# Nanobody designs against a Flavobacteriaceae DUF4286 protein

The site on this DUF4286 domain-containing protein, from unclassified Flavobacteriaceae, poses a mixed chemical problem: its strands expose hydrophobic side chains among polar ones, with acidic residues close by. A binder has to cover the former without stripping water from polar groups it cannot pair with. All structures and outcomes here are predictions of a structural model, plausible but untested by experiment.

Target sequence: MILYNITCNVEAAAEKNWLEWVDPQLQEWSKSENLKSTTLLQLKSNSPSDEVIYALQFHIADPDILQKFLTKEEPLIKEEINKKFGESVLHFSSQLQILKEYQ

Starting nanobody: QVQLQESGGGLVQPGGSLRLSCAASGFDLFSYVTSWVRQAPGKGLEVVSDIIPLFGNTYYADSVRGRFTISRDNAKNTLYLQMNSLKPEDTAVYYCAKRGLSGGRLTIDYRGPGTQVTVSS

Co-folded model of the target and the binder:
Amino acid sequence: MILYNITCNVEAAAEKNWLEWVDPQLQEWSKSENLKSTTLLQLKSNSPSDEVIYALQFHIADPDILQKFLTKEEPLIKEEINKKFGESVLHFSSQLQILKEYQ
Amino acid sequence: QVQLQESGGGLVQPGGSLRLSCAASGFDLFSYVTSWVRQAPGKGLEVVSDIIPLFGNTYYADSVRGRFTISRDNAKNTLYLQMNSLKPEDTAVYYCAKRGLSGGRLTIDYRGPGTQVTVSS
């Protein structure tokens, strides 16, 4: 199982529009046959901030399916974020291998 | 109160190495984009490297890619820059910076007083 993570730095002034937009977008993207599930996370912080950190997480079954996702879907996801928010939302991708899940 | 304090600069010969440190207080390095930024004599600021919140993705200016490595120690709340294969062109004051996102731009909200790196034969 692969976790494809997009870390999003969201300007505080854009946060309301971001949440209103990203929630239905993730619901639509989660219908992809290449994804097992999607998760929206917010980083909890004890410090005041003019920005908020979110993570868009895409669970992908194996490396072959990951390659299909990276070729066909991931560029469109990033394009939609850039088109809607420009530099008010910065995004950075990470790929993680899920080794085990414990009860 | 946000504070950043750089150390580890000095005089080094071309091809040498230095490791810069930045002690941070008043915020968690883990939760912000943090950077090394340099200013060469008579030049503007250049962002040398960034490290991203959460998973710690790293980015480098083309001029330093493959030679410099940014890292952080969250337990010590300290940012590092390992500088290898130093060139005379790397001569600058080096600052660590807390970045912010304002007006649709990634900004420099706070930086320390800097540490001088001089690469000279």
């Amino acid at each position: 199982m692969i976790l494809y993570n997009i870390t999003c730095n969201v300007e505080a002034a854009a946060e309301k529009n971001w949440l209103e937009w990203v929630d239905p977008q993730l619901q639509e993207w989660s219908k992809s046959e290449n994804l097992k599930s999607t998760t929206l996370l917010q980083l909890k912080s004890n410090s005041p901030s003019d920005e908020v950190i979110y993570a868009l997480q895409f669970h992908i079954a194996d490396p072959d399916i990951l390659q299909k996702f990276l070729t066909k879907e991931e560029p469109l996801i990033k394009e939609e974020i850039n088109k809607k928010f420009g530099e008010s939302v910065l995004h950075f991708s990470s790929q993680l291998q899920i080794l085990k899940e414990y009860q | 109160q946000v504070q950043l304090q750089e150390s580890g600069g000095g005089l080094v010969q071309p091809g040498g190495s230095l490791r810069l440190s930045c002690a941070a207080s008043g915020f968690d390095l883990f939760s912000y984009v943090t950077s090394w930024v340099r200013q060469a004599p008579g030049k503007g600021l250049e962002v040398v490297s960034d490290i991203i919140p959460l998973f710690g993705n790293t980015y480098y200016a083309d001029s330093v890619r493959g030679r410099f490595t940014i890292s952080r120690d969250n337990a010590k709340n300290t940012l590092y820059l390992q500088m290898n294969s130093l060139k005379p062109e790397d001569t600058a004051v080096y600052y660590c910076a807390k970045r912010g996102l304002s007006g649709g731009r990634l900004t420099i909200d706070y930086r320390g007083p800097g540490t001088q790196v001089t690469v000279s034969s």

Numbering is sequential along each chain and follows no antibody scheme. Every substitution is made in the binder, on the best design so far, called the incumbent.

## 1. P53L + F55H + Y59M + L101K

In the binder's CDR2, P53 touches target I53, F55 target N5 and L96, and Y59 target F92. In CDR3, L101 meets target N9, V10, E11, E51 and L90. The design ranks far worse than the start and cannot be placed reliably. Burying a lysine may contribute, but no substitution is isolated.

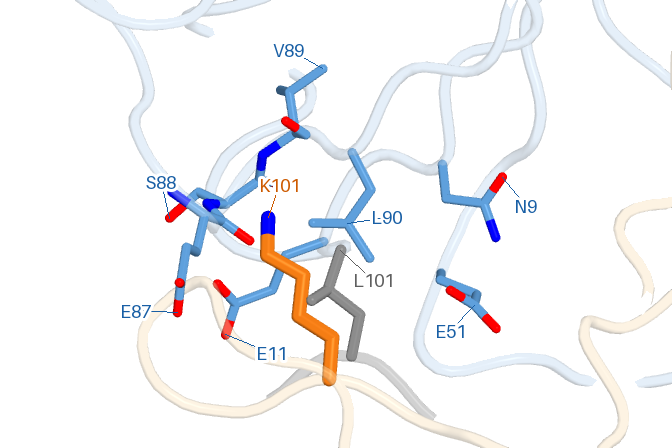
L101K overlaid on the earlier pose near target N9, E11 and L90, with the old side chain gray, the new one orange and target residues blue. In every panel, a dashed line is a polar contact in that particular model; the text goes by what most predictions agree on, which may be fewer bonds.

## 2. F55N

Binder F55 rests against target N5 and L96. With asparagine there, the modelled interface deteriorates sharply, leaving no dependable pose. A small amide probably cannot replace the ring's hydrophobic cover of the target leucine.

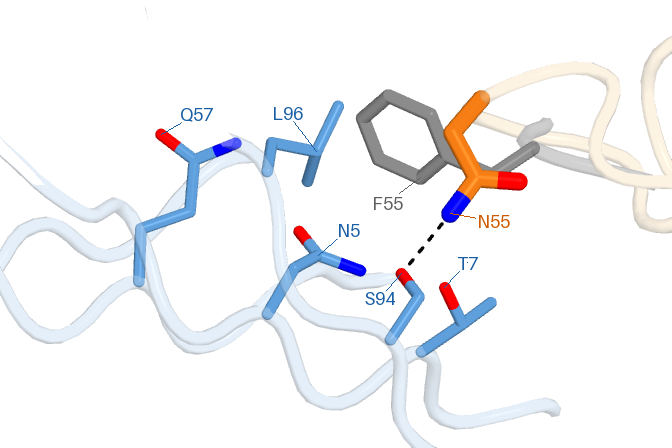
F55N beside target N5, T7 and L96.

## 3. Y32H + P53L + L54Y + Y59F

The original binder residues touch target S49, I53, T7 and F92, respectively. This combination is expected to hurt badly. Its placement is uncertain, so contacts cannot identify the cause.

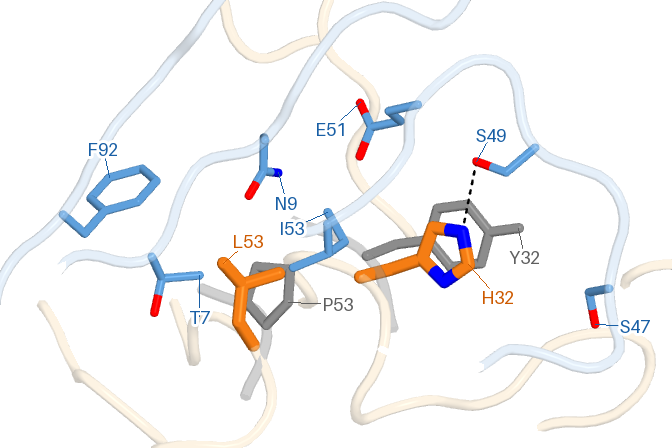
P53L and Y32H with target S49, E51, I53 and F92.

## 4. I52Y + P53F + F55L + R99N

Binder I52 lies on target F92, P53 on target I53 and F55 on target N5 and L96, while R99 grazes target E51. The design underperforms heavily in silico and finds no convincing pose. Adjacent new aromatic rings might crowd CDR2, though the other substitutions could matter as much.

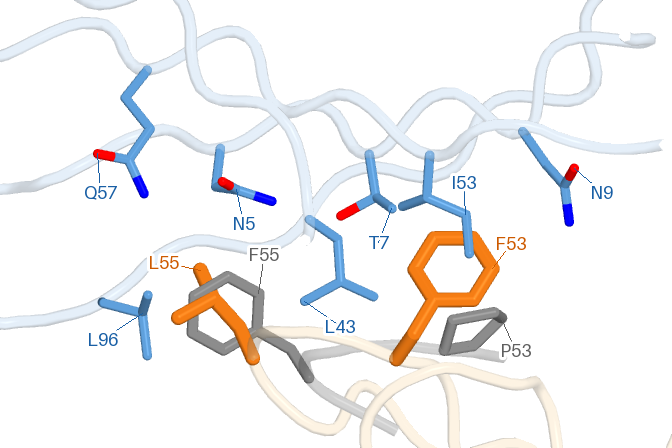
P53F and F55L with target N5, I53 and L96.

## 5. L101F

Binder L101 sits among target N9, V10, E11, E51 and L90. Phenylalanine leaves the ranking essentially unchanged, and the start remains the incumbent. The ring lies along target E87, S88, V89 and L90, and its backbone hydrogen-bonds to target E51. Binder G104 trades its bond to target E11 for one to the backbone of target E87, so gains and losses may cancel.

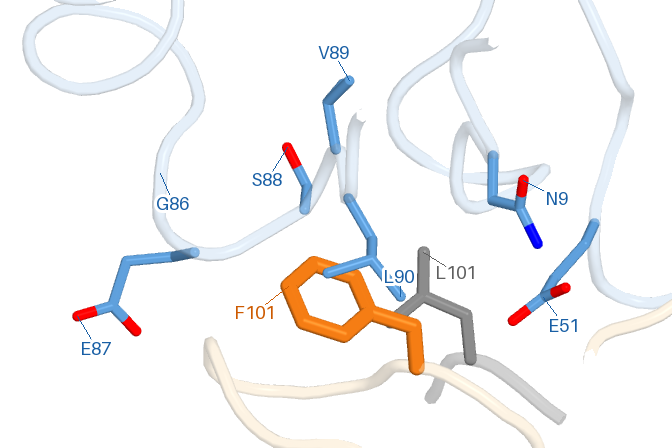
L101F beside target E51 and E87 through L90.

## 6. R99Y

Binder R99, in CDR3, makes only glancing contact with target E51. Tyrosine ranks far worse, with no reliable placement. So slight a contact does not explain this; the arginine may support the loop's shape or complement the site's negative charge.

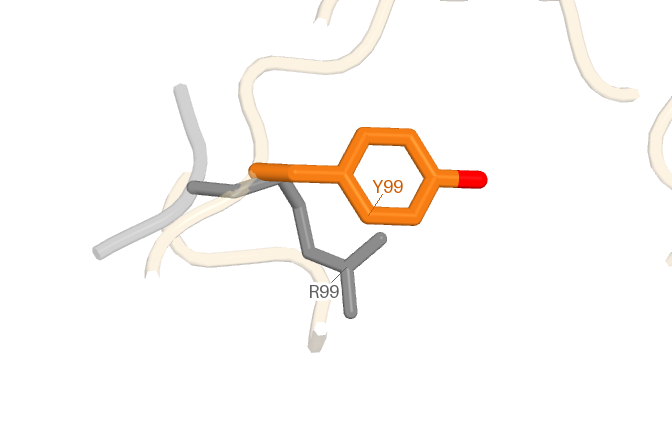
R99Y, with no target residue near enough to draw.

## 7. I52G

Binder I52 leans on the ring of target F92. Removing its side chain is expected to hurt, and the pose becomes uncertain. Glycine presumably gives up hydrophobic contact while loosening CDR2.

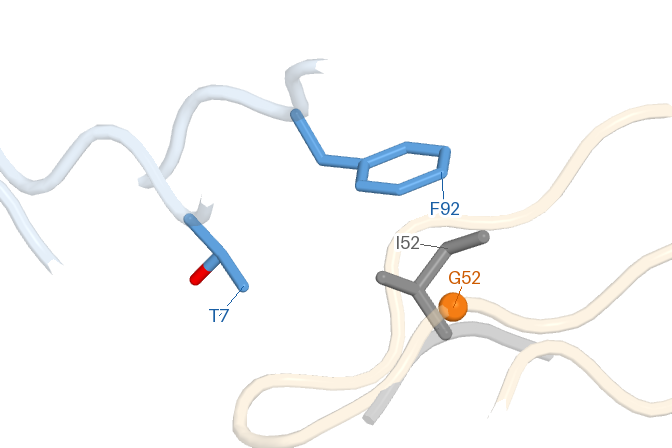
I52G with target T7 and F92.

## 8. I52A

The same isoleucine, against target F92, now becomes alanine. This design outperforms the start in silico and becomes the incumbent. Binder A52 keeps the contact, and binder V33 and N57 join it on the ring. A methyl group seems to let these neighbours approach while retaining the packing and backbone restraint that glycine lacks.

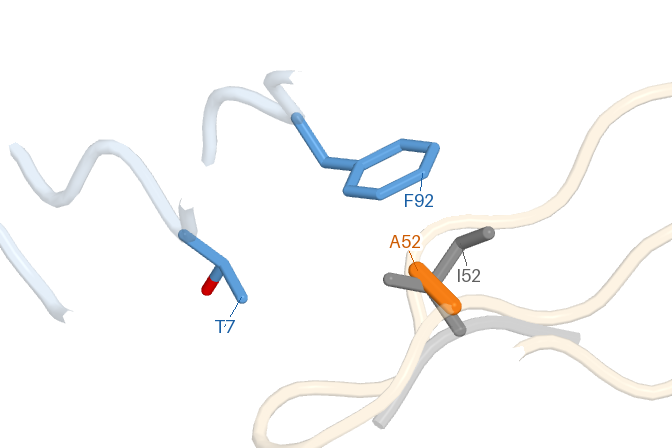
I52A with target T7 and F92.

## 9. F30I + Y32T + N57S + L101W

Binder F30 skims target L43, Y32 touches target E51, N57 engages target F92, S93 and S94, and L101 meets target N9, E11 and L90. The result ranks worse than the incumbent. Serine preserves the asparagine's contacts and tryptophan spreads further across the target, but threonine hardly reaches target E51, and binder G103 and G104 lose their backbone bonds to target E11. Those losses may outweigh the wider coverage.

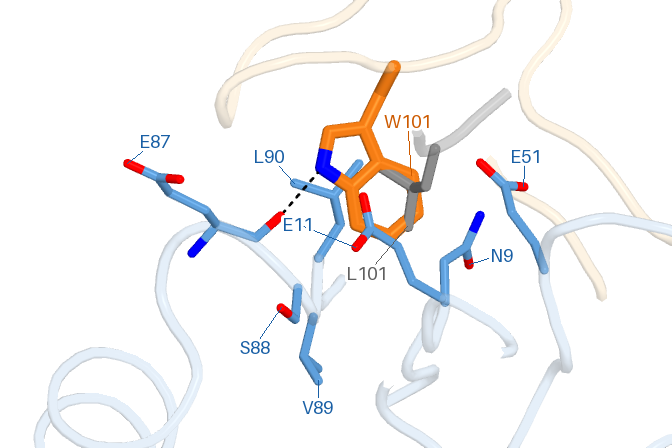
L101W among target N9, E11, E51, E87 and L90.

## 10. F30N + A52S + L101F + G104N

Binder F30 grazes target L43, A52 touches target F92, L101 meets target N9, E11 and L90, and the G104 backbone bonds to target E11. The modelled interface deteriorates severely, with no trustworthy pose. A hydroxyl beside target F92 or the loss of a loop glycine could be responsible, but neither is tested alone.

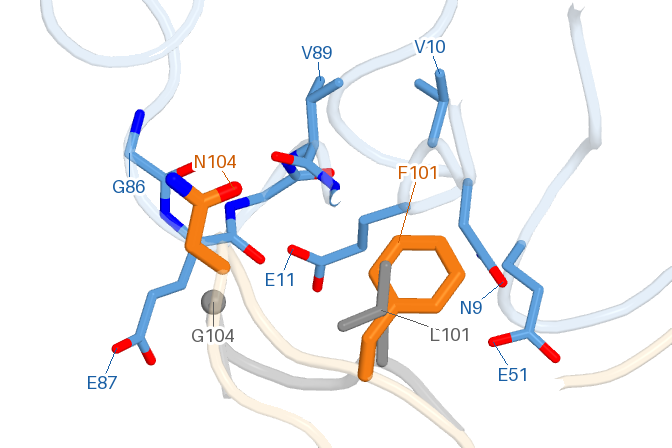
L101F and G104N overlaid on the earlier pose, near target E11, E87 and L90.

## 11. F30V + Y32H + Y59W + G100R

Binder Y32 rests on target E51 and Y59 on target F92, while binder F30 and G100 only brush target L43 and E51, respectively. The design ranks better, and all four substitutions join I52A in the incumbent.

Binder R100 forms a salt bridge with target D50. Binder V30 and H32 make marginal contacts and W59 has no persistent partner, while V33 loses its packing on target F92 and L101 on target N9. Pairing a positive charge with the acidic loop is the most plausible gain, although its share cannot be separated from the rest.

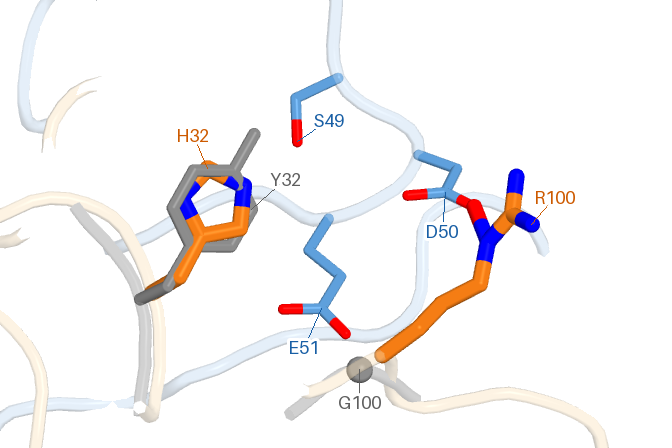
Y32H and G100R with target S49, D50 and E51.

## 12. P53K

Binder P53 now nestles against target I53 and F92. Lysine is expected to hurt greatly, and no clear pose emerges. It probably puts charge on a hydrophobic patch while removing proline's restraint on the loop.

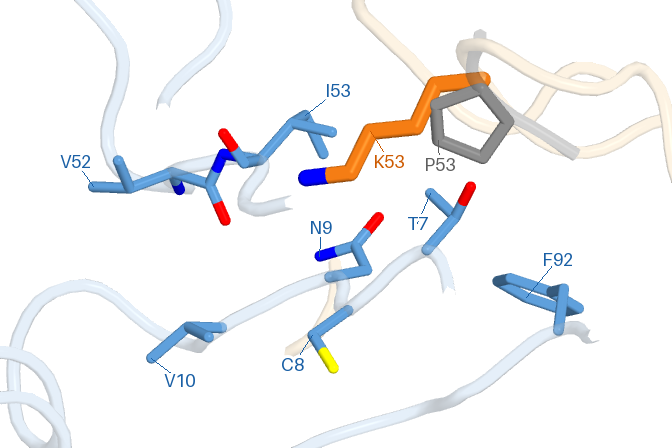
P53K overlaid on the earlier pose, near target T7, N9, I53 and F92.

## 13. P53V + F55D + N57F + G104Y

Binder P53 touches target I53 and F92, F55 target N5, S94 and L96, N57 target F92 and S93, and G104 target E11. Together the substitutions rank far worse, leaving the placement unresolved. Losing the ring at binder 55 is a reasonable suspect given design 2, though any of them could contribute.

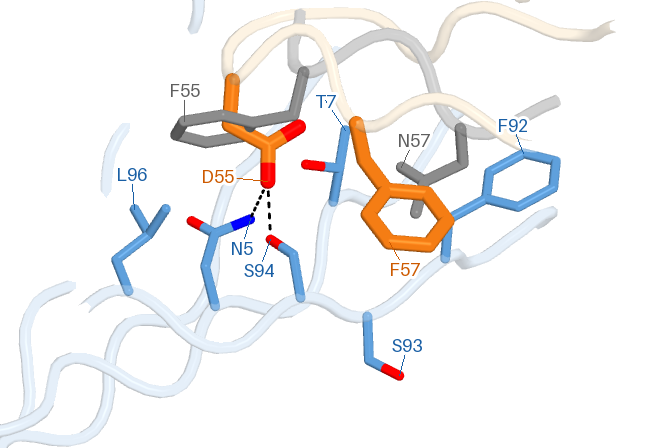
F55D and N57F with target N5, F92, S93 and L96.

## 14. D28Q + V33L + L101N + S102N

Binder L101 lies against target E11, E51, S88 and L90. The others make faint contacts: D28 with target N46, V33 with target N9 and F92, and S102 with target E11. In silico, the design underperforms by a wide margin. Binder L33 reaches target F92, and N101 hydrogen-bonds to target E51 and E87 but loses the leucine's packing. Polar bonds may be poor compensation for that cover.

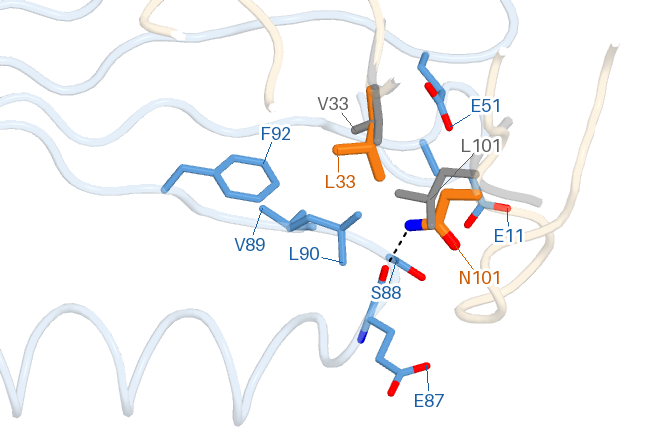
L101N and V33L with target E51, E87, L90 and F92.

## 15. N57A

Binder N57 touches target F92 and hydrogen-bonds to the backbone of target S93. With alanine, the modelled interface deteriorates. The methyl group scarcely reaches this strand, and renewed packing of binder V33 on target F92 and binder L101 on target N9 apparently cannot make up the loss.

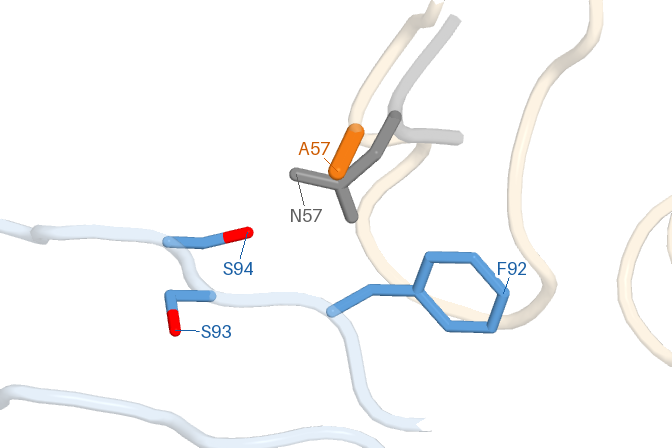
N57A beside target F92, S93 and S94.

## 16. L101F

Binder L101 contacts target E11, E51, S88 and L90, its backbone already bonded to target E51. Phenylalanine ranks better here and enters the incumbent. It keeps that bond and lies along target E87 through L90. Binder H32 gains a hydrogen bond to target E51 and S102 one to target E11, while V33 returns to target F92 and F55 leaves target S94.

The same substitution is neutral in design 5, so its benefit appears to depend on the intervening changes, perhaps including the histidine now at binder 32.

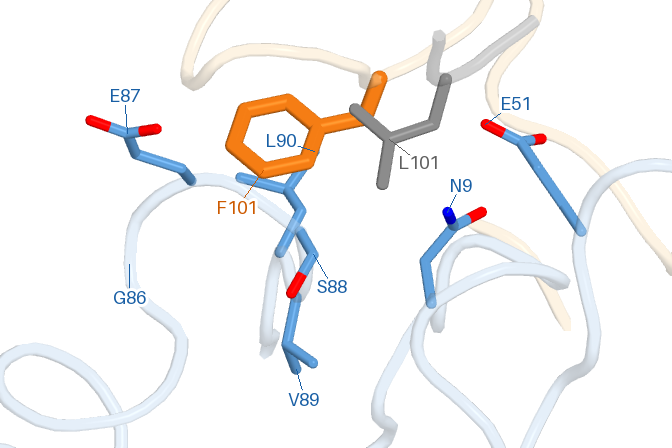
L101F beside target N9, E51 and E87 through L90.

## 17. F101M

Binder F101 covers target E87 through L90 and bonds through its backbone to target E51. Methionine underperforms in silico. It retains these contacts and reaches target E11, but binder H32, S102 and G103 lose their hydrogen bonds to target E51, E11 and E87, respectively. A rigid ring may position the surrounding loops better than a flexible chain.

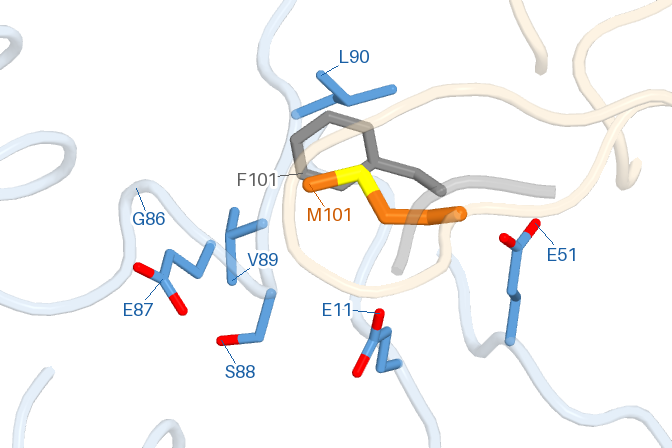
F101M with target E11, E51 and E87 through L90.

## 18. F101Q

Glutamine replaces the same binder ring along target E87 through L90. It ranks far worse. The amide finds hydrogen bonds to target N9 and the backbone of target E87 and S88, and binder G103 and G104 bond to target E11. However, binder H32 and S102 lose their bonds, and V33 its packing. The new bonds probably fail to repay the cost of removing water from an amide.

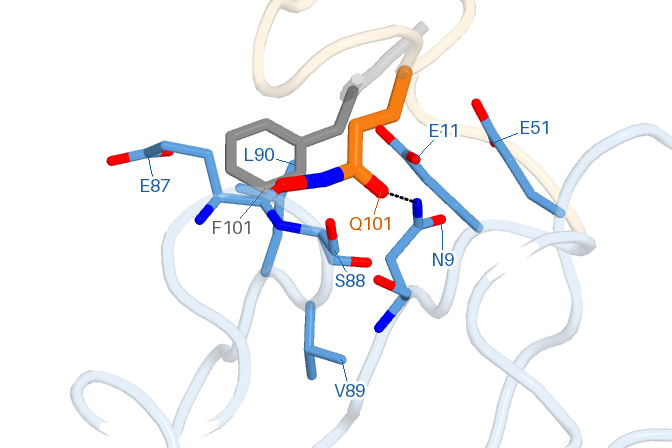
F101Q with target N9, E11, E87, S88 and L90.

## What the target favors

Design 16 is the best overall and ranks far better than the start, with a confidently modelled interface. It carries F30V + Y32H + I52A + Y59W + G100R + L101F.

Final nanobody: QVQLQESGGGLVQPGGSLRLSCAASGFDLVSHVTSWVRQAPGKGLEVVSDIAPLFGNTWYADSVRGRFTISRDNAKNTLYLQMNSLKPEDTAVYYCAKRRFSGGRLTIDYRGPGTQVTVSS

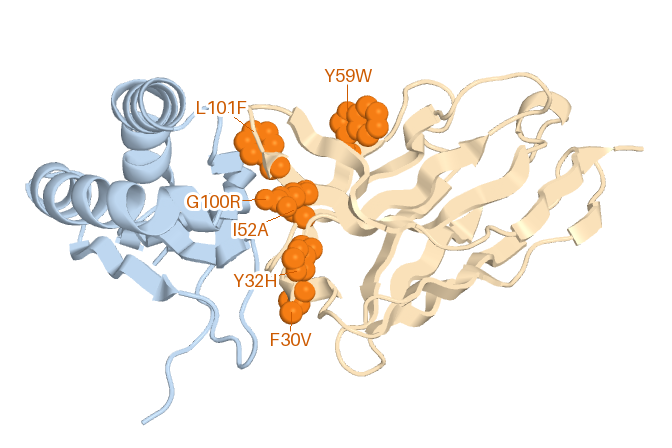
The final complex, with the target pale blue, the binder pale orange and side chains that differ from the start as orange spheres.

The predictions favor a CDR2 that fits closely over the target's strands. At binder 52, alanine suits target F92 better than isoleucine or glycine. Binder P53 and F55 supply hydrophobic cover for target I53 and L96, L54 rests on target T7, and position 57 favors a short polar side chain that can bond to the backbone of target S93.

In CDR3, they favor a hydrophobic residue at 101, best phenylalanine in the final setting, with binder L106 alongside on target L90. The acidic residues take polar partners: binder R100 for target D50, H32 for target E51, S102 for target E11, and the G103 and G104 backbones for that of target E87. None of these partners is tested alone.

Lysine at binder 53, asparagine at 55, tyrosine at 99 and glutamine at 101 are each expected to hurt greatly. More broadly, the predictions argue against exchanging hydrophobic cover for polar side chains, even when new hydrogen bonds appear.